Biochemist: The target is the phosphocarrier protein HPr from Gammaproteobacteria: MPAREITIINKLGLHARAAAKFVGVASCYSCDIGLGRSADQTVDGKSIMAVMMLAAGQGTTLHLKTEGQDAEKAMDALVALIENRFDEGE

The starting binder is a nanobody: ELQLVESGGGLVQAGGSLTVSCAASGFTFSDYDMGWSRQAPGKERELVAYIDTDGFTLYEDTVKGRFTISRDNAKNTLYLQMNSLKPEDTAMYYCARFSEGYGVPDYWGQGTQVTVSG

Modelled complex:
Amino acid sequence: MPAREITIINKLGLHARAAAKFVGVASCYSCDIGLGRSADQTVDGKSIMAVMMLAAGQGTTLHLKTEGQDAEKAMDALVALIENRFDEGE
Amino acid sequence: ELQLVESGGGLVQAGGSLTVSCAASGFTFSDYDMGWSRQAPGKERELVAYIDTDGFTLYEDTVKGRFTISRDNAKNTLYLQMNSLKPEDTAMYYCARFSEGYGVPDYWGQGTQVTVSG
């Protein structure tokens, strides 16, 4: 079960448009995806409302978990999206 | 004074359509992301539709394809067109203004009731 700590680095943080991109990528994979402020308390990473309500600003460290047949591909894609600042340029 | 005033709610049969509106005043409407939340009896308030200042929209999964959020910045008005209504859409619908950068509402209207029967 892949699990990573990942830090939000884009200027606007996990705002509505960033959350939409996260969920858009997450929904391409069949595995379960959890995202949260702690390893024991994650929300459904395929739920736009749940992801937005994390309210994770720049510099916030989140815990990302994937579980299922495509879990490693999903982890790689989501980490790449976050590390690329949700394609926001800053 | 900042105000968000919802209107257009009512009783509608399942499968029907309804548009609710939100008149905004006391702030520069075009500078803020906006949304619609709803609260059914005994449930927590949930965001169902969102629109940013550039017209990018998001929808909660259970309303996607049935609801359309829109804004008219010249009239300071936010809209929610609701089609193919179901009894589970019955709720108080609230206009919400979002704070910059965080996707968290900072102001709410008083709400307009939508009741779907059948």

Where do they meet?

Structural biologist: On HPr's helical residues Ala16, Arg17, Ala20, Ile48, Met49 and Met52, and the adjoining loops. The nanobody uses CDR2, CDR3 and framework Leu47. Every structure and outcome here is a computed prediction, with nothing measured experimentally.

Biochemist: What does changing the nanobody's Phe56 to Glu do?

Structural biologist: It is predicted to impair binding. This CDR2 ring rests on HPr's Arg17 and Ala20, and with glutamate no reliable pose emerges. A charge apparently cannot replace that packing, even beside arginine.

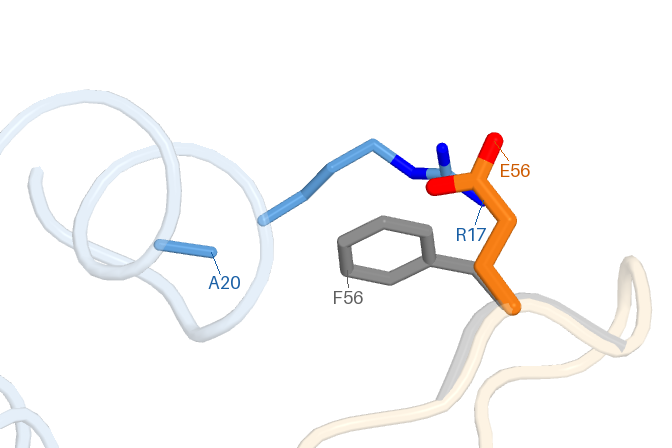
Phe56 to Glu on the earlier pose, with the old side chain gray, the new orange, and HPr's Arg17 and Ala20 blue. Each close-up shows one of several predicted models, with close polar atoms joined by dashes; the discussion ignores those that don't recur across predictions.

Biochemist: And Leu58 to Val, also in CDR2?

Structural biologist: That is computed to be favorable, and the variant becomes the parent sequence for further steps. Leucine contacts HPr's Ala16 and Ile48, while valine meets Ile48 and Met49. Its shorter, branched shape may fit this hydrophobic patch better.

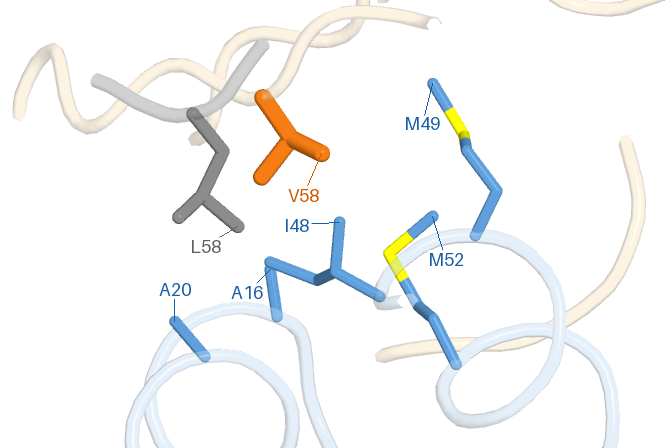
Leu58 to Val, with HPr's Ala16, Ile48 and Met49.

Biochemist: What about Tyr102 to Gln in CDR3?

Structural biologist: Predicted binding hardly changes, so tyrosine stays. Its packing against HPr's Leu14, His15, Ala55 and Gly57 gives way to a different pose, where a backbone-to-backbone hydrogen bond with Ala16 may compensate.

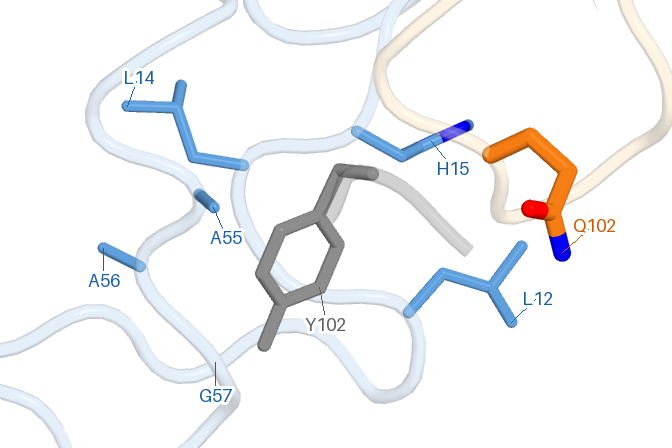
Tyr102 to Gln, with HPr's Leu14, His15, Ala55 and Gly57.

Biochemist: Suppose Phe56 to Tyr comes with Val58 to Ala.

Structural biologist: That variant is less likely to bind, by the model, and cannot be placed confidently. Phe56 covers HPr's Ala16, Arg17 and Ala20, and Val58 covers Ile48 and Met49. Either the added hydroxyl or the lost bulk could be responsible.

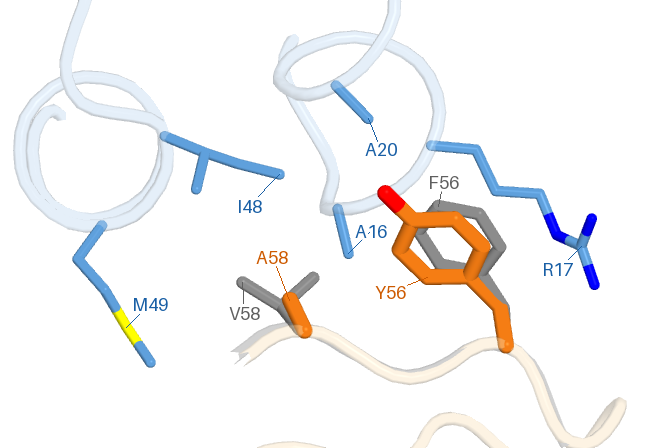
Phe56 to Tyr and Val58 to Ala on the earlier pose, with HPr's Arg17, Ala20, Ile48 and Met49.

Biochemist: How about Asp52 to Ala with Phe56 to Gln?

Structural biologist: The pair is predicted to destabilize the complex severely. It removes both CDR2's Asp52 salt bridge to HPr's Arg17 and the ring lying against that arginine. No dependable pose remains, and the two effects cannot be separated.

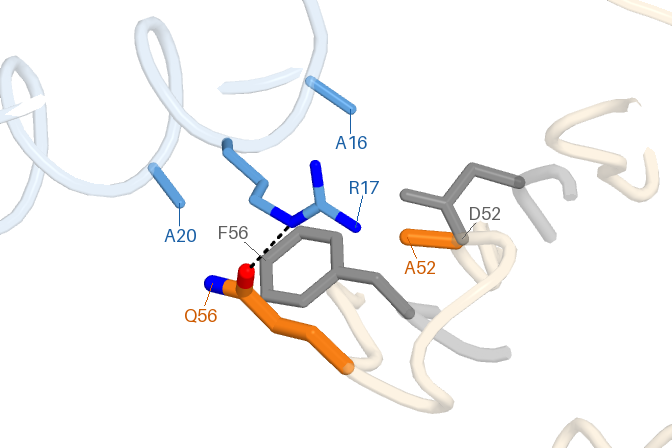
Asp52 to Ala and Phe56 to Gln, with HPr's Ala16, Arg17 and Ala20.

Biochemist: What happens with Tyr50 to Asp?

Structural biologist: It is computed to be unfavorable. This CDR2 tyrosine spans HPr's Ala16 and Met52, whereas aspartate reaches only Met52. The nanobody's Val58 and Glu60 gain contacts, but these seemingly cannot offset trading a broad ring for a small charged group on a nonpolar surface.

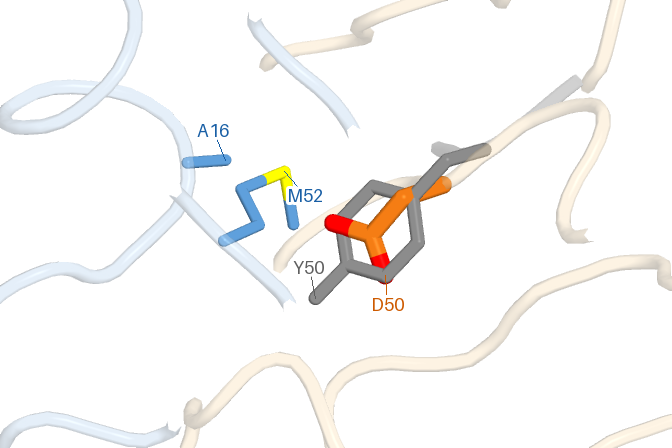
Tyr50 to Asp, with HPr's Ala16 and Met52.

Biochemist: And Gly103 to Arg in CDR3?

Structural biologist: The substitution is computed to be neutral and is not kept. Glycine has no consistent contact, and arginine lies against HPr's His15 without evident benefit.

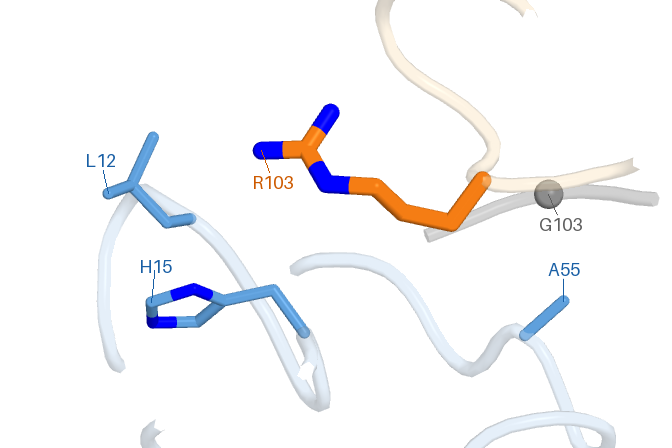
Gly103 to Arg, with HPr's Leu12, His15 and Ala55.

Biochemist: What does Tyr59 to Val do in CDR2?

Structural biologist: It leaves predicted binding about the same, so the parent sequence stands. Tyrosine only grazes HPr's Met49 and valine has no regular partner, suggesting a peripheral position, although the nanobody's Val58 also loses its Met49 contact.

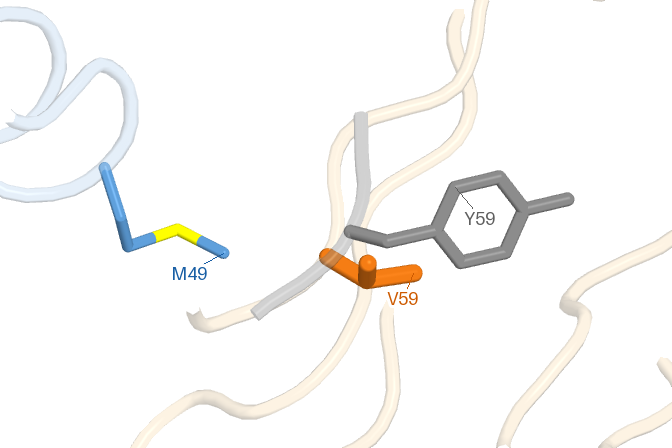
Tyr59 to Val, with HPr's Met49.

Biochemist: Take Tyr50 to Leu with Asp52 to Tyr.

Structural biologist: Together they are predicted to impair binding greatly, leaving no trustworthy pose. The ring on HPr's Ala16 and Met52 goes, as does Asp52's salt bridge to Arg17. Lost packing or crowding by the new tyrosine might explain it.

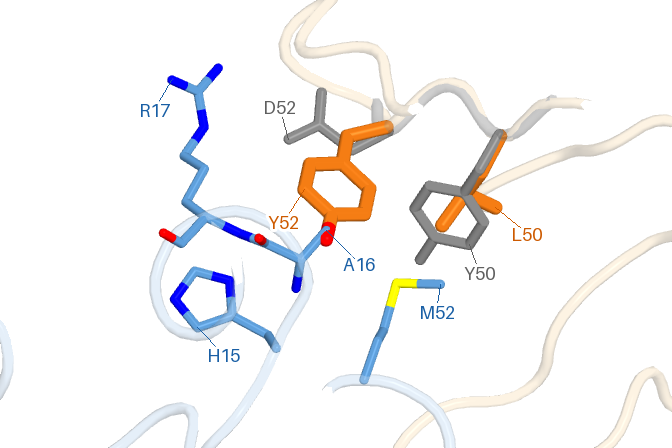
Tyr50 to Leu and Asp52 to Tyr on the earlier pose, with HPr's Ala16, Arg17 and Met52.

Biochemist: And Tyr59 to Phe with Tyr102 to Gly?

Structural biologist: The variant is about as likely to bind, by the model, and is not adopted. In an altered pose, Phe59 brushes HPr's Val23 and Ile48. Gly102's backbone hydrogen-bonds to HPr's His15 and the backbones of Ala16 and Arg17, perhaps making up for the missing ring.

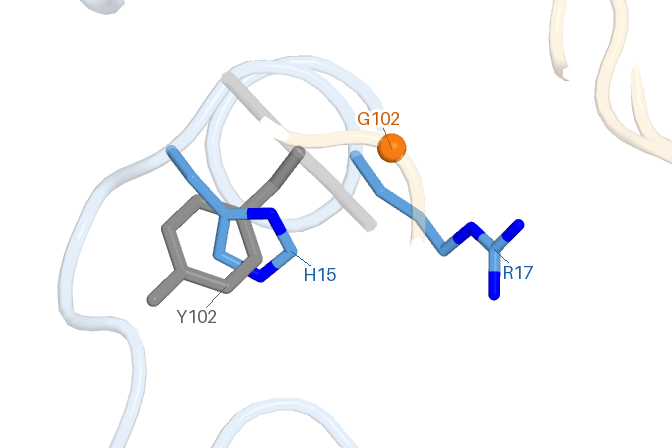
Tyr102 to Gly, with the old binder laid onto the new pose beside HPr's His15 and Arg17.

Biochemist: What about Val58 to Ala with Tyr59 to Met?

Structural biologist: This step is predicted to destabilize the complex. The pose shifts, with position 58 leaving HPr's Ile48 and Met49 for Ala20, while Met59 skims Val23 and Ile48. Both Ala58 variants fare worse, hinting that alanine is too small, though neither isolates it.

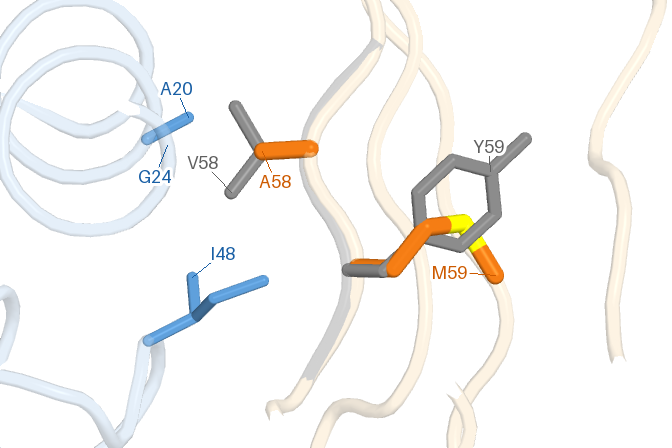
Val58 to Ala and Tyr59 to Met, with the old binder laid onto the new pose beside HPr's Ala20, Gly24 and Ile48.

Biochemist: How about Asp52 to Met with Val104 to Ile?

Structural biologist: They are predicted to improve binding greatly, and both join Val58 in the parent sequence. Position 52 trades its salt bridge for packing against HPr's Ala16 and Arg17, while CDR3's position 104 adds a faint Ala55 contact to its faint one with Met53. The nanobody's Glu60 gains contact with HPr's Met49, and Phe56 loses Ala16. Flexible, nonpolar methionine plausibly suits alanine and arginine's hydrocarbon stem, but neither substitution can be credited alone.

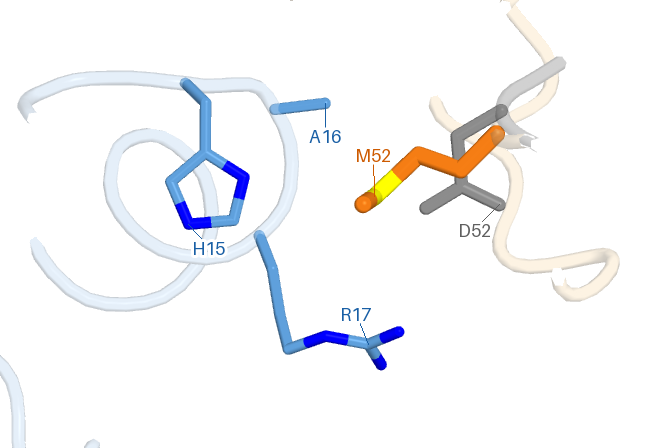
Asp52 to Met, with HPr's His15, Ala16 and Arg17.

Biochemist: What if Met52 to Asp is combined with Gly101 to Pro?

Structural biologist: That is computed to be strongly unfavorable. Asp52 regains its salt bridge to HPr's Arg17, but the nanobody's Asp54 loses its own, and Tyr102 loses a hydrogen bond to the backbone of HPr's Leu12. Pro101, like glycine, makes only glancing contacts. Losing methionine's packing or stiffening CDR3 could each contribute.

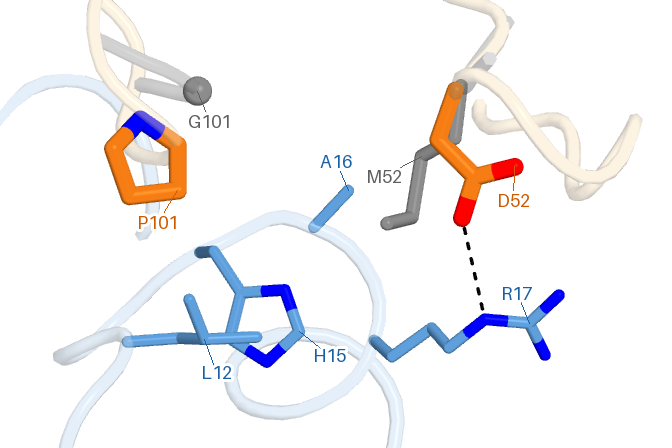
Met52 to Asp and Gly101 to Pro, with HPr's Leu12, His15, Ala16 and Arg17.

Biochemist: And Tyr50 to Leu with Tyr102 to Arg?

Structural biologist: By the model, this variant is far less likely to bind, and its placement is uncertain. Two rings disappear together: one on HPr's Ala16 and Met52, the other on Leu14, His15, Ala55 and Ala56. Their separate costs are unknown.

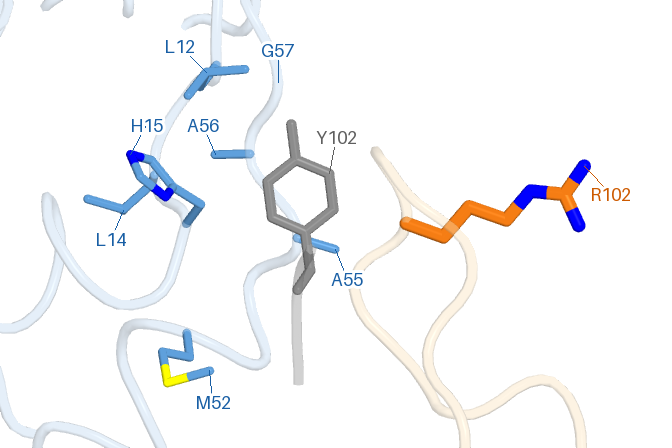
Tyr102 to Arg on the earlier pose, with HPr's Leu12, Leu14, His15, Ala55 and Ala56.

Biochemist: What does Gly103 to Phe do?

Structural biologist: It is predicted to destabilize the complex sharply. Glycine lightly touches HPr's Met52 and Met53, and phenylalanine yields no convincing pose. Arginine is tolerated here in the earlier parent sequence, so size alone is no explanation. Perhaps a rigid ring fits poorly, or this parent sequence leaves less room.

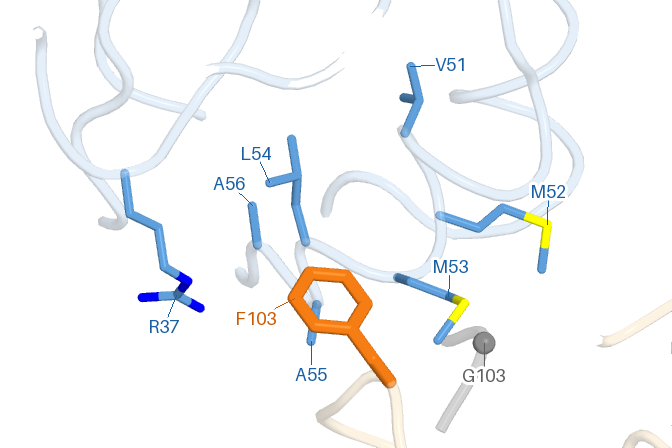
Gly103 to Phe on the earlier pose, with HPr's Met52, Met53 and Ala55.

Biochemist: Consider Tyr50 to Ile with Tyr59 to Phe.

Structural biologist: The combination is computed to be highly unfavorable, with no reliable pose. Tyr50 rests on HPr's Ala16 and Met52, whereas Tyr59 merely brushes Ile48 and Met49. Losing Tyr50 therefore seems the likelier cause, though this step does not isolate it.

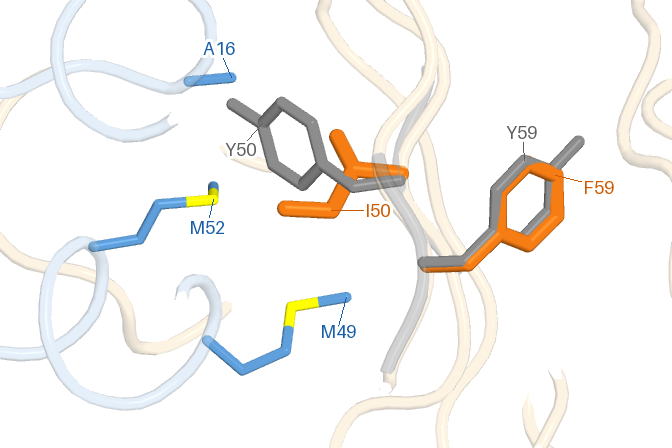
Tyr50 to Ile and Tyr59 to Phe on the earlier pose, with HPr's Ala16, Met49 and Met52.

Biochemist: And Asp33 to Leu with Phe56 to Tyr?

Structural biologist: These are predicted to impair binding severely, and the pose becomes uncertain. Asp33 in CDR1 has no lasting target contact, so contacts cannot explain its part. Phe56 lies on HPr's Arg17 and Ala20, where a hydroxyl may fit badly, but Tyr56 never appears alone.

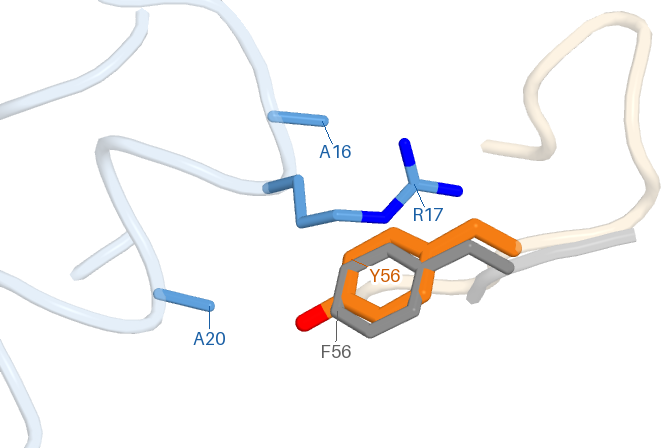
Phe56 to Tyr, with HPr's Ala16, Arg17 and Ala20.

Biochemist: Which design comes out best overall?

Structural biologist: The one carrying Leu58 to Val, Asp52 to Met and Val104 to Ile: ELQLVESGGGLVQAGGSLTVSCAASGFTFSDYDMGWSRQAPGKERELVAYIMTDGFTVYEDTVKGRFTISRDNAKNTLYLQMNSLKPEDTAMYYCARFSEGYGIPDYWGQGTQVTVSG

By the model, it is far more likely to bind than the starting nanobody, with moderate confidence in the interface.

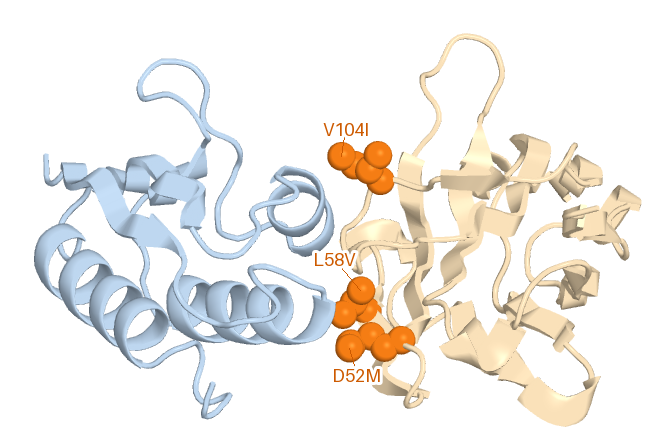
The final complex, with HPr pale blue, the nanobody pale orange and the changed side chains as orange spheres.

Biochemist: So what does HPr want from a binder?

Structural biologist: The predictions favor a largely nonpolar CDR2: aromatic Tyr50 on HPr's Ala16 and Met52, flexible methionine at nanobody position 52 on Ala16 and Arg17, aromatic Phe56 on Arg17 and Ala20, and compact Val58 on Ile48, Met49 and Met52. Acidic Asp54 pairs with HPr's Arg17, and framework Leu47 and Glu60 meet its Met49. In CDR3, Tyr102 covers the target's loops, although the earlier parent sequence tolerates its replacement through different poses. Ile104 makes little contact and is favored only as tested, alongside the methionine.

The predictions argue against aspartate at nanobody position 50, glutamate at 56 and phenylalanine at 103. Less directly, paired substitutions caution against other replacements of Tyr50 or Phe56, alanine at 58 and proline at 101.